Target, amicyanin-alpha from Methylorubrum extorquens: AGALEAVQEAPAGSTEVKIAKMKFQTPEVRIKAGSAVTWTNTEALPHNVHFKSGPGVEKDVEGPMLRSNQTYSVKFNAPGTYDYICTPHPFMKGKVVVE

Starting antibody Fv: VH: QVQLVQSGAEVKKPGSSVKVSCKASGGTDTSNLLHWVRQAPGQGLEWMGIINKKYLSAYYNQRFKGRVTITADESTSTAYMELSSLRSEDTAVYYCARGLLSPSLNVYIDVWGQGTLVTVSS VL: DIVMTQTPLSLSVTPGQPASISCRSSQSLVDYYGNNFLHWYLQKPGQSPQLLIYEASKRASGVPDRFSGSGSGTDFTLKISRVEAEDVGVYYCMQFLSVPVTFGQGTKLEIK

Predicted starting complex, target first:
């Protein structure tokens, strides 16, 4: 498994980030290595999580487009800072800090 | 060198709608982000909304309360802004404007259309 | 909404003299890495706006070096070291840290 790892279902205890009002509602999330973050799109516009930098992010890591109420979960195995945007809305920014 | 060319001036009656077009020409336009901004006579700039032309995803300034619709047609390289239920205070020059994404993930406008005067009068 | 406040709203400057325009935001426009989401535009009489400075301090292509931008966070300044006749027009600051995009009220620069 790499530094970050998409998972099919939200792991118990994952940190939730809601997407609404053209924003990642928790723009900075701090977790321990081995923990996961789950993004939920709560609005009609499609959104995704597109990592631009971080351990194991040599090029873009573009998550799937989320329709309303769809989720995306990622487990973070390597300490570091992971910066991300929404691909169609690059002014939407967020960060996962992994210790 | 990319230019944004807008449709011509329009005179409209209150309660009607106007649809302004914006076409990229004069080069390869690799940007997907397009803003619409208006300027009432003697006034400042007011942001109306933005579209990502690749994803056809638009977001609007809530001040317009659903009166604005922004669309794009990739086959003609043309974007449109439609403003409905026109009132006299909608008299303004309407600009389309290209957004560029910097390496710092900063979006700024680098090219503006020539502007389209829309006059709303009875 | 992030409110952008420009001062002064009007300037009258003798050619060759410096000019300074202030822009203040109601929220910080700087990110963790020190990037500022603040840009400056000039609208010359009868024309569309044009980009002068992006990211607070970077000059756009073709903009003379007499134009400079500075500041960070909530306070930003545009300076013209030696004002020339072609500099007349209205100067706007713009933030795009978040939607809705907002502009300052504009600063009209005239030659006296």
């Amino acid at each position: 498994a790499g530094a970050l790892e998409a998972v099919q279902e939200a792991p118990a205890g994952s940190t939730e980030v809601k997407i609404a009002k053209m924003k990642f509602q928790t723009p900075e999330v701090r977790i321990k290595a081995g923990s996961a973050v789950t993004w939920t799109n709560t609005e009609a516009l499609p959104h995704n999580v597109h990592f631009k930098s971080g351990p194991g992010v040599e090029k873009d890591v573009e998550g799937p487009m989320l329709r309303s109420n769809q989720t995306y979960s990622v487990k973070f195995n390597a300490p570091g800072t992971y910066d991300y945007i929404c691909t169609p809305h690059p002014f939407m920014k967020g960060k996962v800090v992994v210790e | 060198q990319v230019q944004l060319v807008q449709s011509g001036a329009e005179v409209k009656k209150p309660g009607s709608s106007v649809k302004v077009s914006c076409k990229a020409s004069g080069g390869t336009d690799t940007s997907n982000l397009l803003h619409w901004v208006r300027q009432a006579p003697g006034q400042g700039l007011e942001w109306m909304g933005i579209i990502n032309k690749k994803y056809l995803s638009a977001y609007y300034n809530q001040r317009f309360k659903g009166r604005v619709t922004i669309t794009a047609d990739e086959s003609t390289s043309t974007a449109y802004m439609e403003l409905s239920s026109l009132r006299s205070e909608d008299t303004a020059v309407y600009y389309c404007a290209r957004g560029l994404l910097s390496p710092s993930l900063n979006v700024y406008i680098d090219v503006w259309g020539q502007g389209t005067l829309v006059t709303v009068s009875s | 909404d992030i409110v952008m406040t420009q001062t002064p709203l009007s300037l009258s400057v003798t050619p060759g003299q410096p000019a300074s325009i202030s822009c203040r935001s109601s929220q910080s426009l700087v990110d963790y890495y020190g990037n500022n989401f603040l840009h400056w535009y000039l609208q010359k009489p009868g024309q569309s706006p044009q980009l002068l400075i992006y990211e607070a301090s970077k000059r756009a292509s073709g903009v003379p070096d007499r134009f400079s931008g500075s500041g960070s966070g909530t306070d930003f300044t545009l300076k013209i070291s030696r004002v020339e006749a072609e500099d007349v027009g209205v100067y706007y600051c713009m933030q795009f840290l978040s939607v809705p995009v907002t502009f300052g009220q504009g600063t009209k620069l005239e030659i006296k």

The site spanned target loops carrying M22, M65 and T87 to F91, along with strand residues including K52, D83, I85 and K93. Target residues appear without a prefix, while H: and L: mark the antibody's heavy and light chains, each numbered sequentially. All structures and outcomes here were computed, not measured, so real binding may differ. Each mutant was built on and compared with the current lead, initially the starting Fv.

L:Y33F removed the hydroxyl from a CDR-L1 tyrosine that lay against D83 and hydrogen-bonded to it. The change was disfavored by the calculation. The phenylalanine touched T81 instead, and L:V99 lost contact with M22. The hydroxyl had probably helped hold the ring at D83 in this version of the loop.

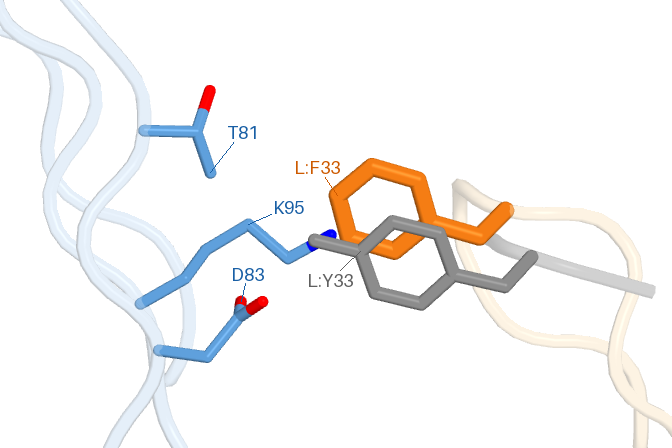
L:Y33F near T81, D83 and K95, with the old side chain gray, the new one orange and target residues blue. The close-ups each come from a single predicted structure, whose polar contacts are dashed; the text counts only contacts that most of the models share.

H:P103S replaced a CDR-H3 proline that had no stable contact with the target. The prediction was essentially unchanged. Serine also found no partner, although H:L105 reached K93 and H:V107 reached F91. The loop apparently did not need proline's rigidity here.

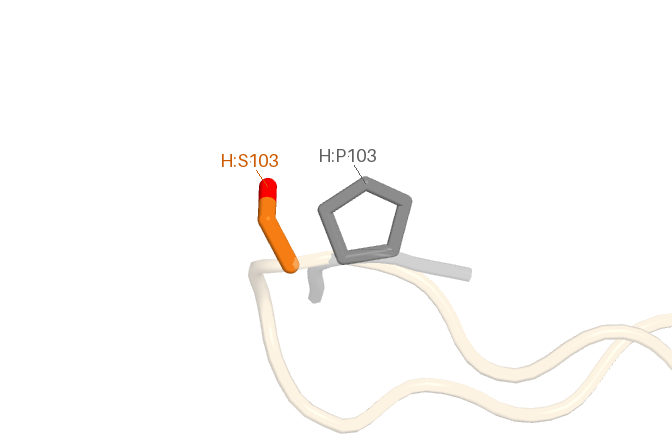
H:P103S, with no target residue near enough to draw.

H:L105Q put a polar amide in place of the CDR-H3 leucine resting on K52 and I85. The result was a large predicted loss. Both contacts disappeared, as did that of H:L33 with P90, while H:Q105 and H:S104 formed backbone hydrogen bonds with K93. Leucine likely suited the nonpolar surface offered by isoleucine and the lysine's carbon chain, where an amide would be costly to bury.

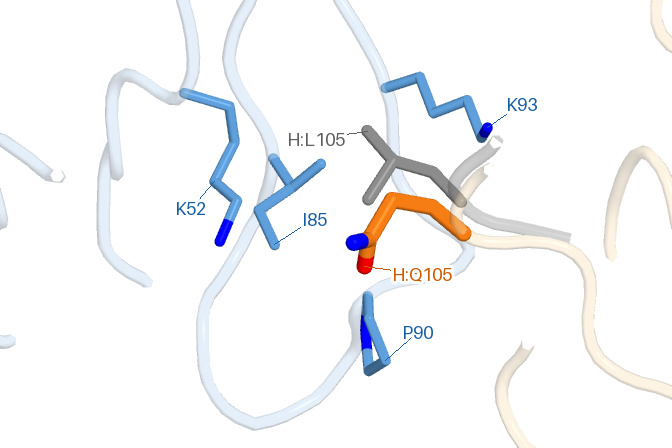
H:L105Q with K52, I85, P90 and K93.

H:S104T added a methyl group to the neighboring serine, which had no lasting target contact. The calculation was indifferent to it. Threonine stayed clear of the target too, while H:L105 traded K52 and I85 for K93, suggesting that the leucine's exact partners could vary.

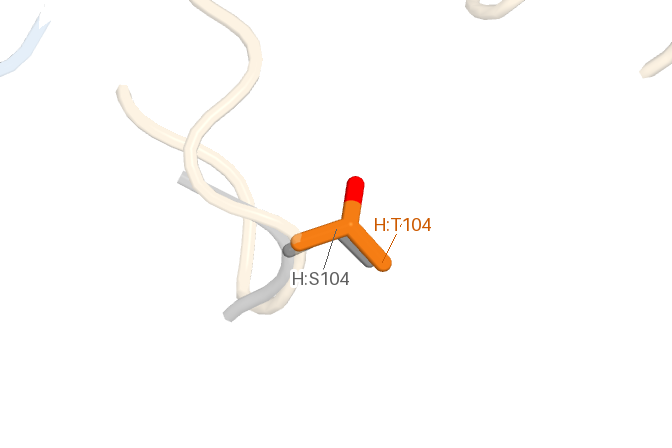
H:S104T, with no target residue within drawing range.

H:Y59H placed a smaller ring at a CDR-H2 position where tyrosine leaned on M22. This was computed to be neutral, and the starting Fv remained the current lead. Histidine kept the M22 contact, and H:V107 picked up F91. Either ring seemed an adequate surface for the methionine.

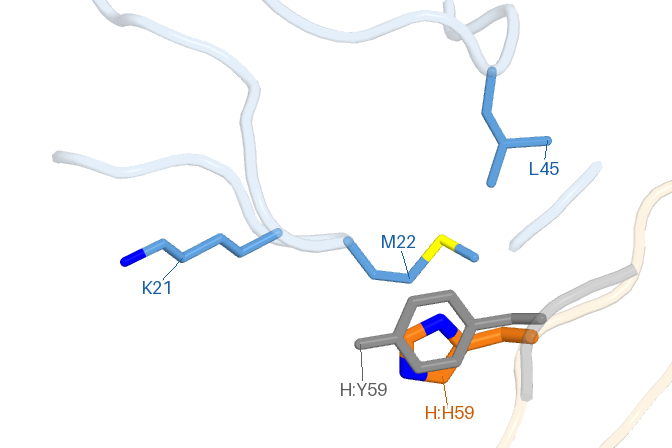
H:Y59H beside K21, M22 and L45.

L:Y32V and L:Y33F together altered adjacent CDR-L1 tyrosines, the first grazing K95 and the second touching and hydrogen-bonding to D83. The pair was favored by the calculation and became the current lead. L:V32 settled against P27, E28, K93 and G94, and L:F33 against D83, K93, G94 and K95. L:D31 also met K93, and H:V107 met P90 and F91. Since L:Y33F alone had been unfavorable, L:Y32V made the difference, perhaps because a smaller side chain let the loop sit closer to the strands. Whether valine needed the phenylalanine beside it was not tested.

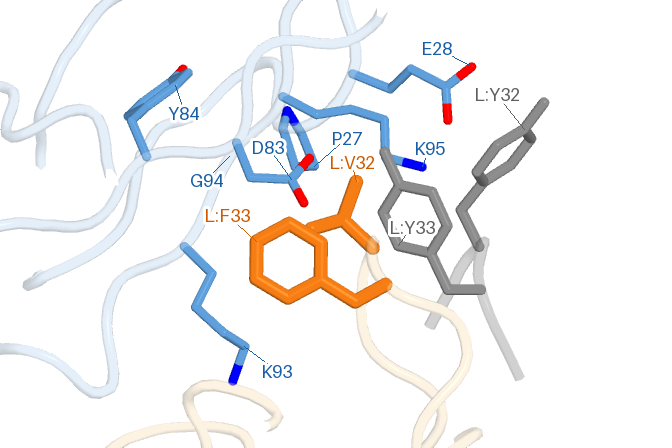
L:Y32V and L:Y33F with P27, E28, D83, Y84, K93, G94 and K95, the old binder overlaid on the new pose.

H:Y55V and H:Y59W changed the CDR-H2 tyrosine covering M65, T87 and P88 and the one touching M22, respectively. The calculation strongly disfavored this mutant. Tryptophan reached M22, H89 and F91, but valine only brushed P88. Packing also lapsed between H:N52 and P88, H:L105 and I85, and H:V107 and P90. Removing the broad ring of H:Y55 was a plausible cause, though the bulkier tryptophan could also have disturbed the fit.

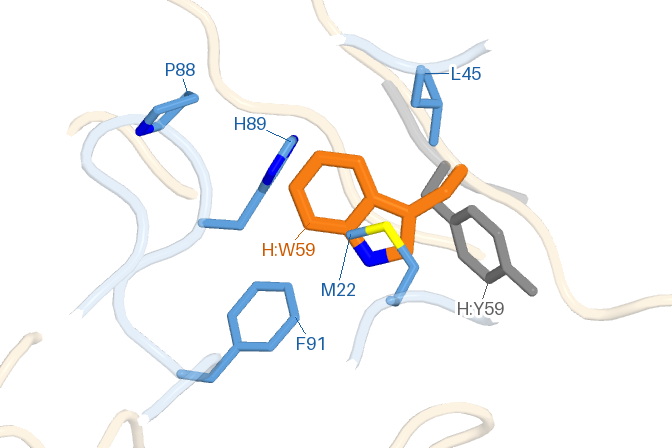
H:Y59W with M22, L45, P88, H89 and F91.

H:N52M and H:S57M replaced polar CDR-H2 residues: the asparagine touched P88 and hydrogen-bonded to its backbone, and the serine hydrogen-bonded to H89. Neither gain nor loss was predicted. H:M52 lay against H89 and H:M57 against P46 and P88, while H:Y55 left M65 and T87. New nonpolar contact may have offset the missing hydrogen bonds.

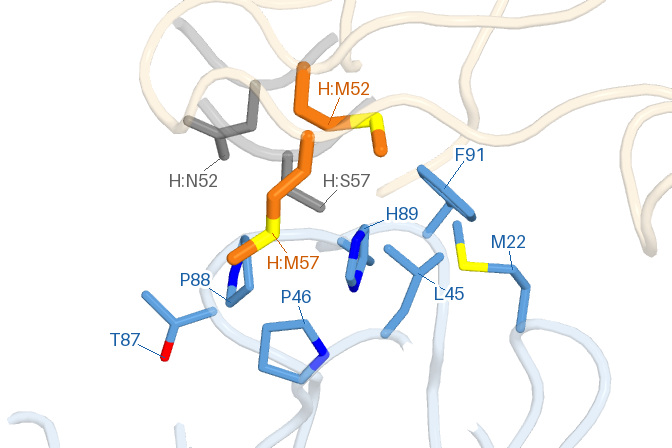
H:N52M and H:S57M among M22, L45, P46, T87, P88, H89 and F91.

H:L33W enlarged the CDR-H1 leucine on P90, and the accompanying H:N52V removed the amide bonded to the P88 backbone. The mutant was computed to be level with the current lead. Tryptophan stayed on P90, and valine only skimmed P88 and H89. H:Y55 again left M65 and T87, and H:S57 lost its bond to H89. Fresh contacts, including H:S57 with L45 and H:Y59 with K21, possibly compensated.

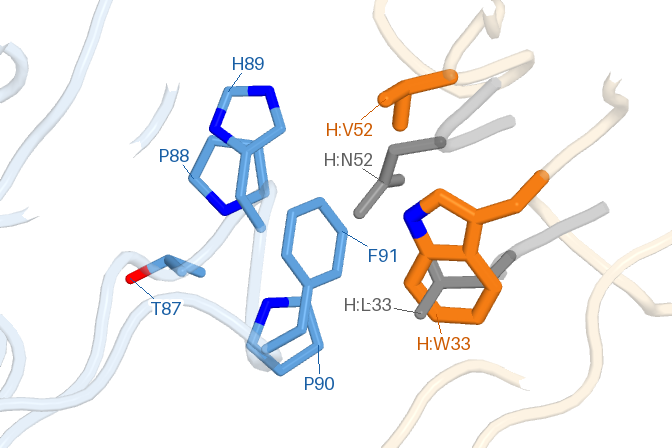
H:L33W and H:N52V along T87, P88, H89, P90 and F91.

H:N106V exchanged a CDR-H3 asparagine in faint contact with K93. It made no appreciable difference to the prediction and was not kept. Valine was just as marginal a partner for K93, which may explain the result, although a salt bridge between L:D31 and K93 dropped out, along with some packing on I85 and P27.

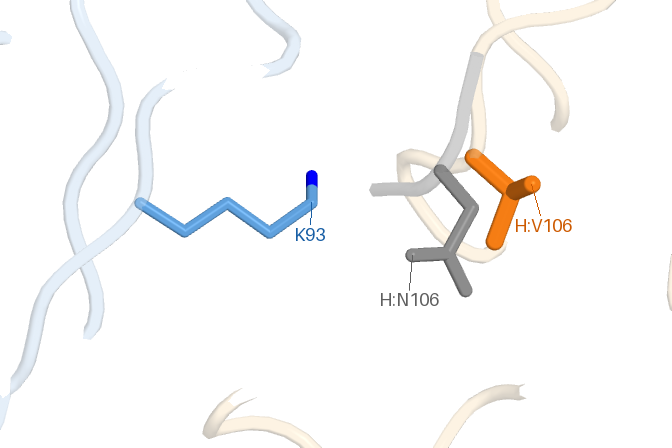
H:N106V beside K93.

L:S98E introduced an acid at a CDR-L3 serine that scarcely reached K23. The computed effect was negligible, so the current lead stood. Glutamate lay against K23 and formed a salt bridge with it, but the bridge from L:D31 to K93 was lost. These may have canceled, or the new pair may have been too exposed to water to add much.

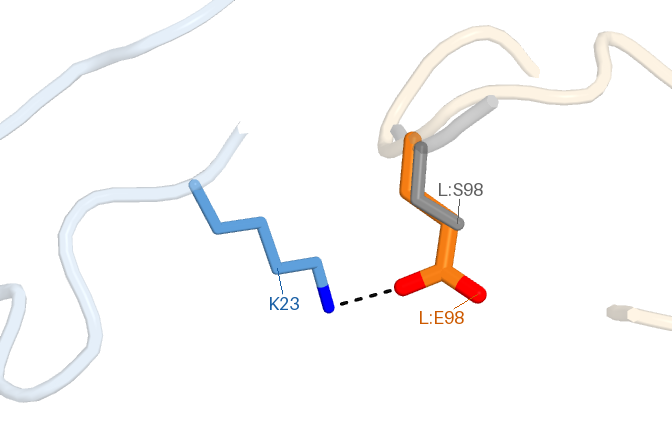
L:S98E beside K23.

L:F37D swapped the CDR-L1 phenylalanine lying against K93 for a small acid. A predicted gain followed, and this mutant became the current lead. Aspartate formed a salt bridge with K93, and no other contacts shifted. Pairing with the lysine's charge was probably worth more than covering its carbon chain with a ring.

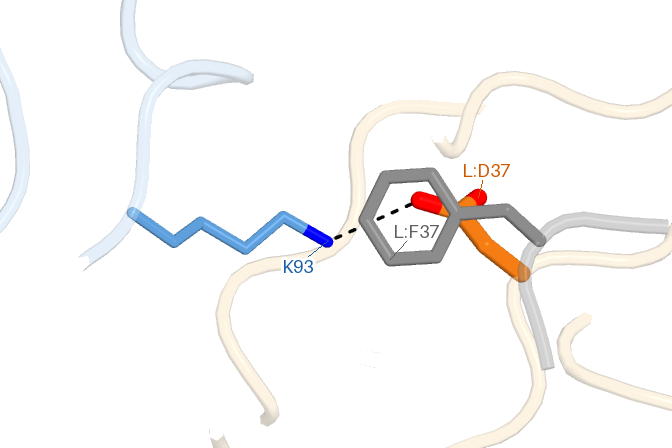
L:F37D beside K93.

H:N106V was tried again on this background, where the asparagine now hydrogen-bonded to K93. It was computed to be slightly favorable and was carried into the current lead. Valine gave up that bond and barely reached the lysine, so the contacts did not explain the gain. Possibly a polar partner was dispensable once L:D37 paired with K93.

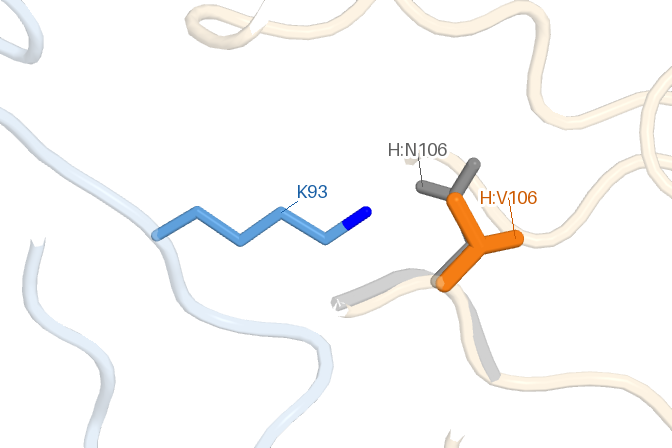
H:N106V shown with target residue K93.

H:N52L and L:S98D replaced the asparagine bonded to the P88 backbone and the serine at the edge of K23. The combination was computed to be unfavorable and was dropped. Leucine touched P88 without a hydrogen bond, aspartate formed a salt bridge with K23, and L:V99 lost M22. Neither change could be singled out, since other mutants had shed the same hydrogen bond or gained a similar bridge without a predicted penalty.

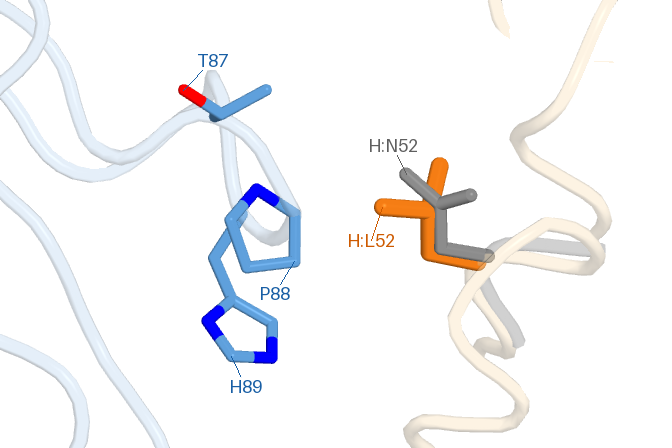
H:N52L with T87, P88 and H89.

The best design overall carried L:Y32V, L:Y33F, L:F37D and H:N106V, and the calculation favored it over the start by a wide margin.

Final Fv: VH: QVQLVQSGAEVKKPGSSVKVSCKASGGTDTSNLLHWVRQAPGQGLEWMGIINKKYLSAYYNQRFKGRVTITADESTSTAYMELSSLRSEDTAVYYCARGLLSPSLVVYIDVWGQGTLVTVSS VL: DIVMTQTPLSLSVTPGQPASISCRSSQSLVDVFGNNDLHWYLQKPGQSPQLLIYEASKRASGVPDRFSGSGSGTDFTLKISRVEAEDVGVYYCMQFLSVPVTFGQGTKLEIK

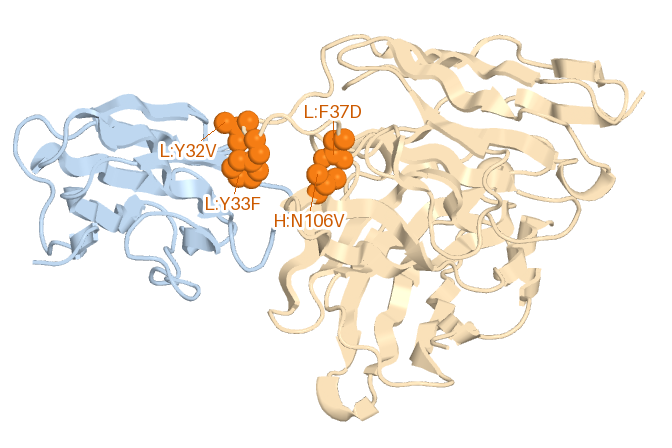
The final complex, with the target pale blue, the binder pale orange and side chains that differ from the start as orange spheres.

Against this target, the predictions favored nonpolar cover for the loops and close packing with negative charge around K93. H:L33, H:L101 and H:V107 met P90, while H:V107, L:F96 and L:V99 met F91, and the ring of H:Y55 spanned M65, T87 and P88. On the strands, the preferred arrangement was a small hydrophobic residue at L:32 beside phenylalanine at L:33, an acid at L:37 joining L:D31 on K93, and leucine at H:105. Valine at H:106 added a little, but only with L:D37 present.

The calculation tolerated serine at H:103, threonine at H:104 and histidine at H:59, and it showed no net benefit from mutants with a salt bridge to K23 or a hydrophobic residue at H:52. It argued against polar glutamine at H:105, removing the L:Y33 hydroxyl while L:Y32 remained, and the pairings of H:Y55V with H:Y59W and H:N52L with L:S98D.